# Side-chain changes in a minibinder against 5-formyltetrahydrofolate cyclo-ligase

The target is 5-formyltetrahydrofolate cyclo-ligase from Cyanobacteriota.

Target sequence: MRDPDPAAEKIELRRHYRQQRRAALAASKDPIDPEEQIRHQVELELTRRERLGLLQGTVGIYWPLAGEVDLRRLQPSPGQPVALPAADGEGRLHYHLWGASPLAPDGCGIPAPRDQPALPPQQLALLLVPALAIDRTGIRLGYGGGYYDRLRAQAAWRAVPALVVLPDACVSQEPLPRDPWDQPFDGWISECGCTCLTGC

Starting binder: METLREAFKGNKRLKKFLHLLYRLLYGPDFSDEEFYDYIEYFKAKMAKEGESPSEFFKRLSKMSPKDLQEEYEDVFYQYIEEKAKQ

Every structure and binding outcome here comes from computation, not from experiment.

## 1. L24S and P65L

According to the prediction, the L24S/P65L candidate binds worse than the starting design, which remains the incumbent. Binder Leu24, in helix 2, rests against target Tyr143 and shares a backbone hydrogen bond with target Gly144, while binder Pro65, in helix 5, makes no lasting contact. The candidate cannot be placed reliably on the target, so the cause stays open.

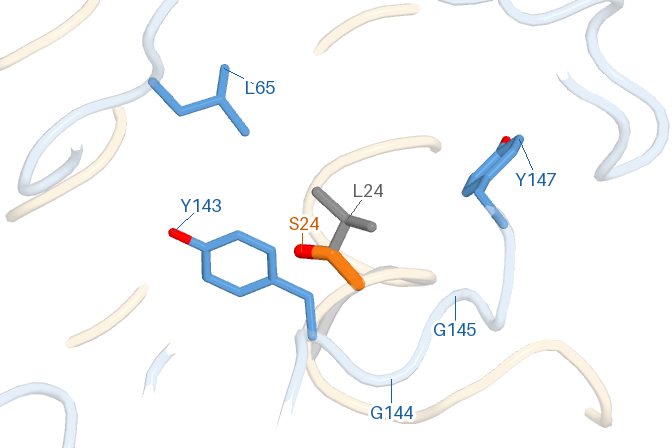
L24S overlaid on the earlier pose near target Tyr143 and Gly144, with the old side chain gray, the new one orange and target residues blue. Throughout, dashed lines are the polar contacts of just the one model drawn; a bond that most other predictions lack is treated as absent in the text.

## 2. K66W and D74A

With K66W and D74A introduced, predicted affinity falls sharply. In binder helix 5, Lys66 lies against target Ala66 and Asp74 forms salt bridges with target Arg18 and Arg22. No dependable pose emerges, and either the lost carboxylate or the bulky indole could be responsible.

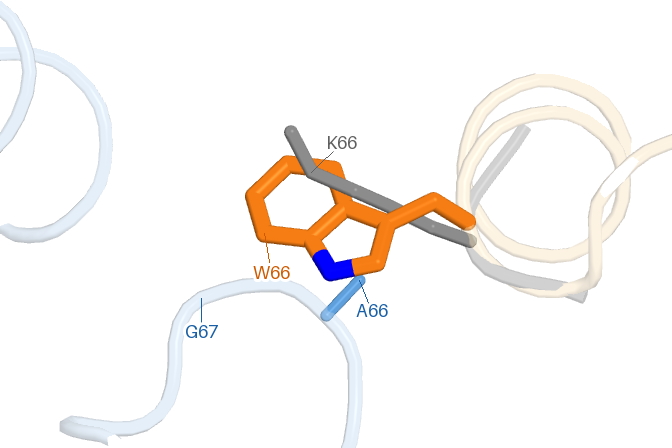
K66W overlaid on the earlier pose beside target Ala66 and Gly67.

## 3. L20F and P65L

The computed affinity of the L20F/P65L candidate comes out far ahead, making it the incumbent. In helix 2, binder Leu20 touches target Cys108 and Ile110; Phe20 also reaches target Leu65 and Tyr147. The binder's new Leu65 only grazes target Trp63, Gly109 and Pro111. The larger ring plausibly fills a hydrophobic patch better, although the two changes cannot be credited separately.

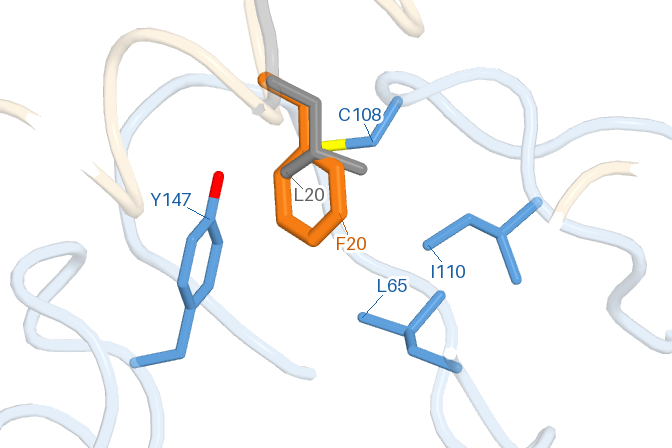
L20F among target Leu65, Cys108, Ile110 and Tyr147.

## 4. P28T and L65E

For P28T with L65E, predicted affinity is greatly diminished. Binder Pro28, in a loop, skims target Gly144, and binder Leu65 borders target Trp63 and Pro111. The candidate's placement is uncertain. A charge may suit that nonpolar edge poorly, or the loop may need proline's stiffness.

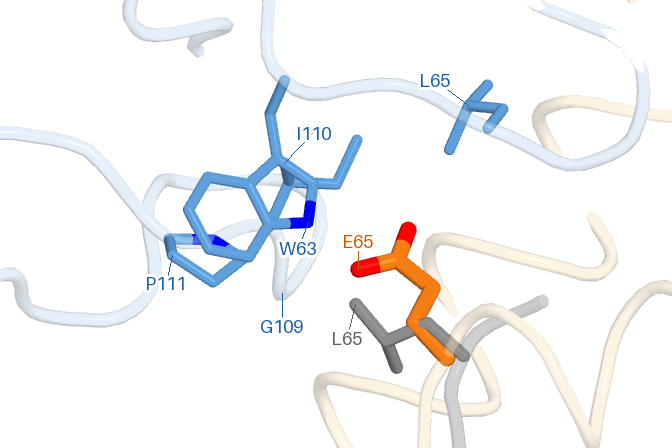
L65E overlaid on the earlier pose near target Trp63, Gly109 and Pro111.

## 5. R13S and Q69K

The R13S/Q69K candidate is predicted to bind far worse than the incumbent. Binder Arg13, in helix 2, touches target Pro105 and hydrogen-bonds to the target's Gly109 backbone. Binder Gln69, in helix 5, lies against target Leu65 and Ala66, bonding to the latter's backbone. Lysine may be a poor substitute for that neutral amide, but there is no trustworthy pose to check.

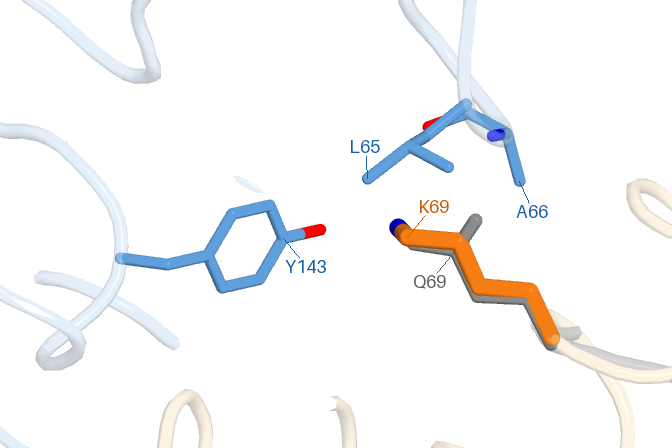
Q69K overlaid on the earlier pose near target Leu65, Ala66 and Tyr143.

## 6. R13N and Y77E

With R13N and Y77E introduced, modelled affinity rises, and both are carried forward. In helix 5, binder Tyr77 leans on target Arg15, whereas Glu77 forms a salt bridge with it. Binder Asn13 still touches target Pro105 but loses the bond to Gly109.

The pose also shifts. Binder Phe17, Leu25 and Leu65 settle against target Leu65, Arg18 and Pro111 respectively, while contacts with target Gly145 and Tyr147 lapse. Charge pairing probably helps, though its share is not isolated.

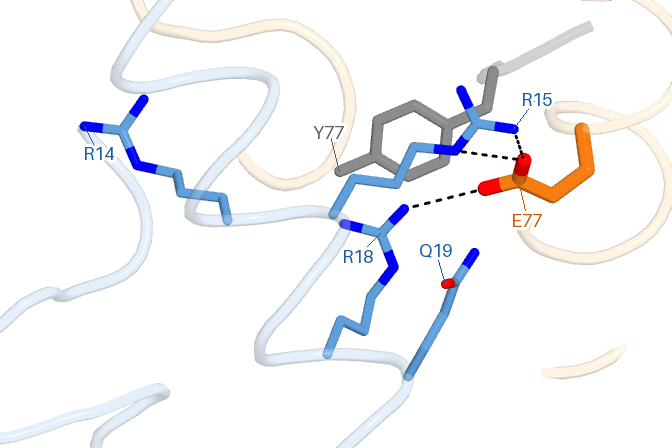
Y77E beside target Arg14, Arg15 and Arg18.

## 7. F20I and Q69M

The expected affinity of the F20I/Q69M candidate comes out far behind the incumbent's. Binder Phe20 spans target Leu65, Cys108 and Ile110, and binder Gln69 bonds to the target's Ala66 backbone. No convincing complex results. Isoleucine has less reach and methionine lacks the amide, so either could be at fault.

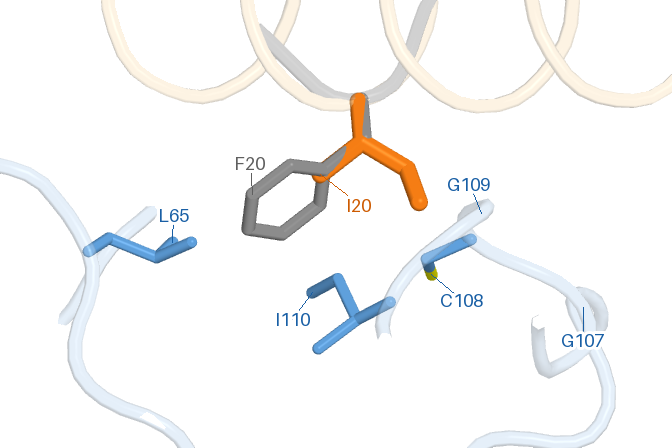
F20I overlaid on the earlier pose near target Leu65, Cys108 and Ile110.

## 8. F17L and L25Y

For F17L with L25Y, computed affinity is much reduced. Binder Phe17, in helix 2, nestles against target Leu65 and Ile110 and shares a backbone hydrogen bond with target Cys108. Leu17 merely brushes this region. Binder Tyr25 keeps leucine's contact with target Arg18, so the missing Phe17 ring is the likelier cause.

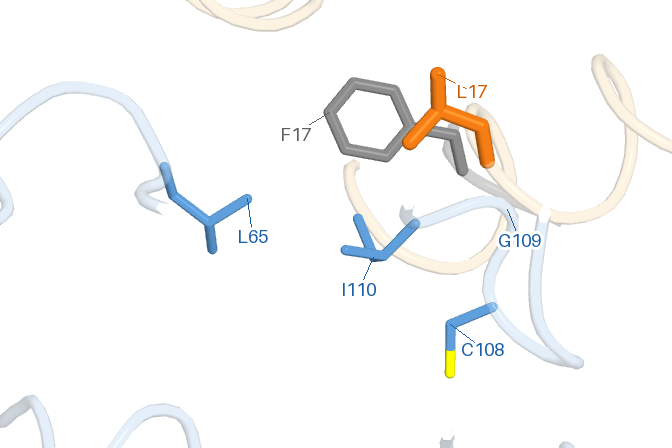
F17L near target Leu65, Cys108 and Ile110.

## 9. F17T and D74W

According to the prediction, the F17T/D74W candidate binds far worse. Small, polar Thr17 on the binder scarcely reaches target Cys108 and Gly109, giving up the ring's packing. Binder Trp74 loses aspartate's salt bridge to target Arg22 and finds no steady replacement. Both losses may contribute.

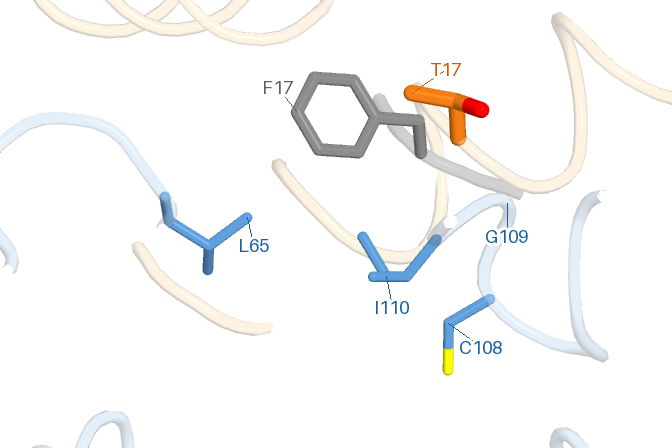
F17T near target Cys108, Gly109 and Ile110.

## 10. F17I and E70A

With F17I and E70A introduced, modelled affinity drops steeply. Binder Ile17 meets target Gly109 instead of Leu65 and Ile110, and binder Ala70, in helix 5, loses glutamate's faint touch on target Ala66. Phe17 has not been changed alone, but its replacements together suggest that hydrophobicity without the ring's shape is insufficient.

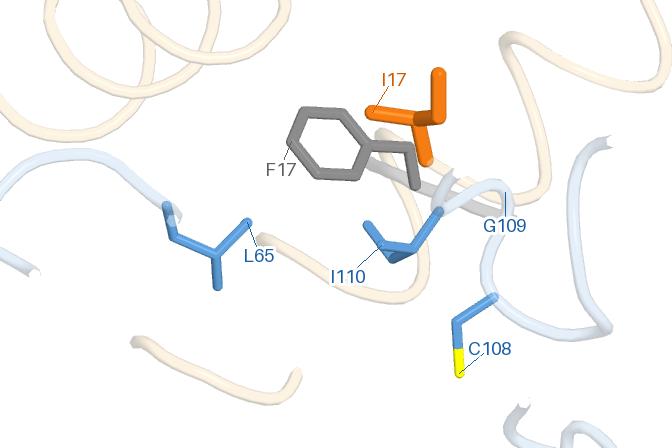
F17I near target Leu65, Gly109 and Ile110.

## 11. K16N

The predicted affinity of the K16N candidate comes out about even with the incumbent's, and the change is not kept. In binder helix 2, lysine and asparagine both lie against target Gly107 and Cys108, suggesting that this contact needs no positive charge.

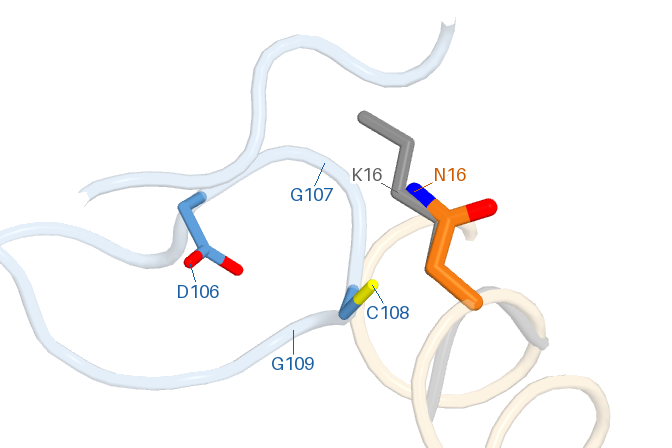
K16N beside target Asp106, Gly107 and Cys108.

## 12. E73R

E73R leaves expected affinity severely diminished. Binder Glu73, in helix 5, only lightly touches target Arg18 and Arg22, yet with arginine there the binder finds no reliable pose. Repulsion is the likely reason, since charges act beyond direct contact.

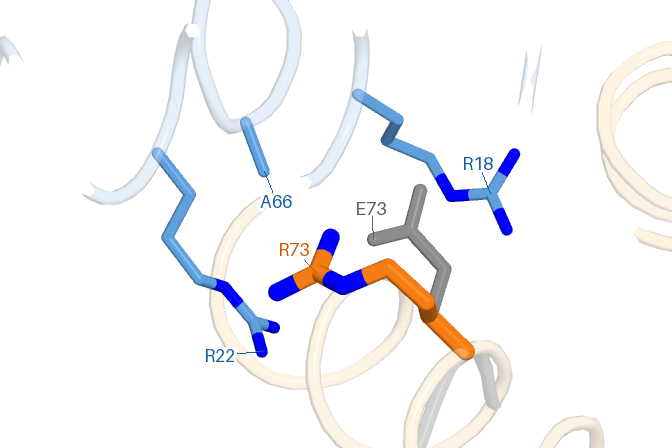
E73R overlaid on the earlier pose near target Arg18 and Arg22.

## 13. K62G

The K62G candidate is predicted to bind far worse. This position in binder helix 4 makes no steady target contact with either residue. Elsewhere, binder Phe17 leaves target Leu65, while contacts with target Gly145 and Tyr147 return. Local contacts do not explain the result; flexible glycine may loosen the helix and disturb the interface indirectly.

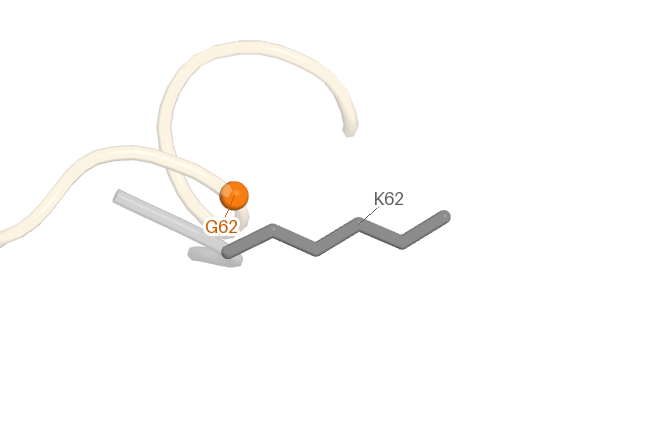
K62G, with no target residue close enough to draw.

## 14. N13D

With N13D introduced, computed affinity holds roughly steady, and the incumbent stays. Binder Asp13 rests on target Pro105 as asparagine does. The two are similar in size, and the added charge appears to matter little here.

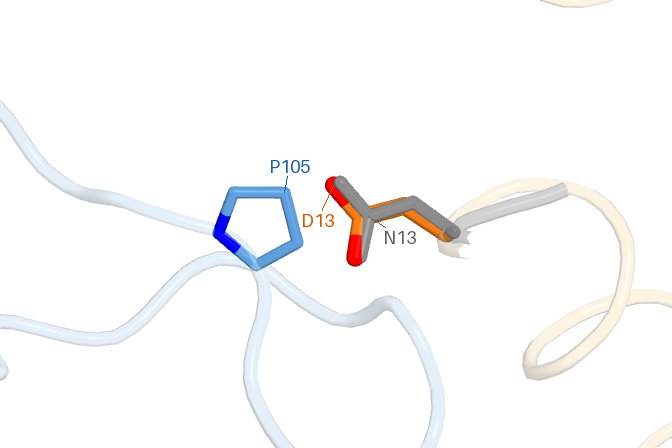
N13D beside target Pro105.

## 15. K16D and Q69K

The modelled affinity of the K16D/Q69K candidate comes out far behind. Binder Lys16 adjoins target Gly107 and Cys108, and binder Gln69 bonds to target Ala66; the new contacts cannot be assigned. Q69K again accompanies a large loss, which casts suspicion on it, although aspartate near target Asp106 could also be unfavorable.

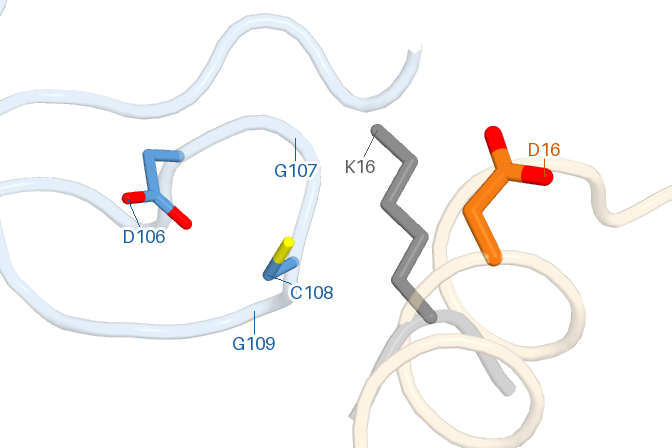
K16D overlaid on the earlier pose near target Asp106, Gly107 and Cys108.

## 16. L24S

For L24S alone, predicted affinity is improved over the incumbent, and the change is kept. Binder Leu24 touches target Arg18 and Tyr143. Ser24 stays against Tyr143 and hydrogen-bonds to its backbone, while binder Phe20 gains packing against that tyrosine and binder Glu77 against target Arg15. A small hydroxyl side chain may allow a closer fit. Since the same change features in the poorer candidate 1, its value seems to depend on the surrounding residues and pose.

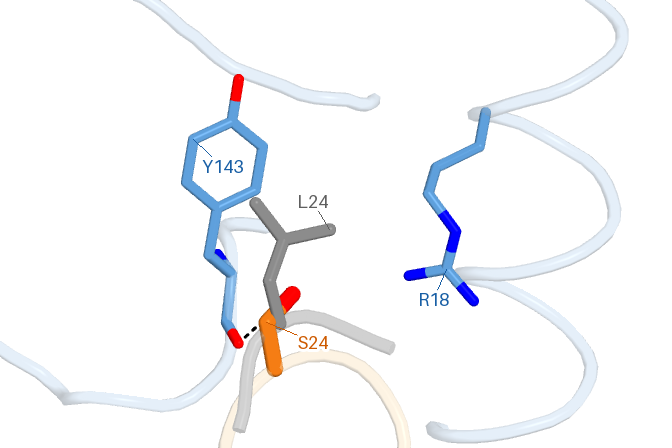
L24S beside target Arg18 and Tyr143.

## What the predictions favor

The best design is candidate 16, which carries R13N, L20F, L24S, P65L and Y77E. Its interface is modelled with confidence, and it is predicted to bind far better than the start.

Final binder: METLREAFKGNKNLKKFLHFLYRSLYGPDFSDEEFYDYIEYFKAKMAKEGESPSEFFKRLSKMSLKDLQEEYEDVFEQYIEEKAKQ

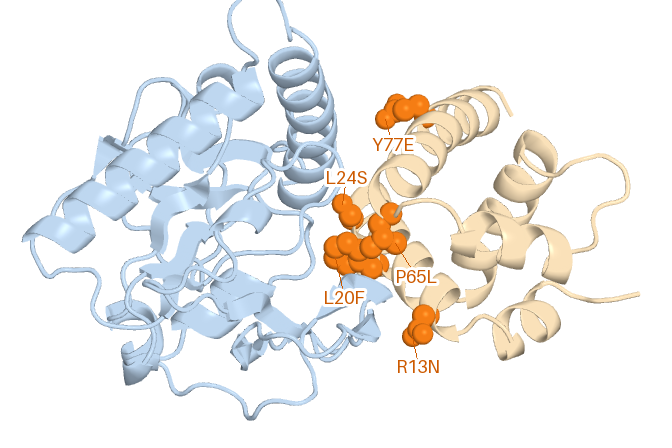
The final complex, with the target pale blue, the binder pale orange and side chains that differ from the start as orange spheres.

On binder helix 2, the predictions favor aromatic rings at positions 17 and 20, covering target Leu65 and Ile110. In this setting, serine at 24 suits the target's Tyr143 backbone. Binder positions 13 and 16 are more forgiving, accepting asparagine or aspartate at the former and lysine or asparagine at the latter.

On binder helix 5, they favor acids at 73, 74 and 77, facing target Arg22 and Arg15. The best design also has glutamine at 69, bonded to the target's Ala66 backbone, and leucine at 65, against target Leu65 and Pro111.

They disfavor arginine at binder position 73 and glycine at 62, even though the latter lies outside the interface. On the less direct evidence of paired changes, they also disfavor smaller residues in place of either ring, loss of the binder's Gln69 or Asp74, and an acid at its position 65.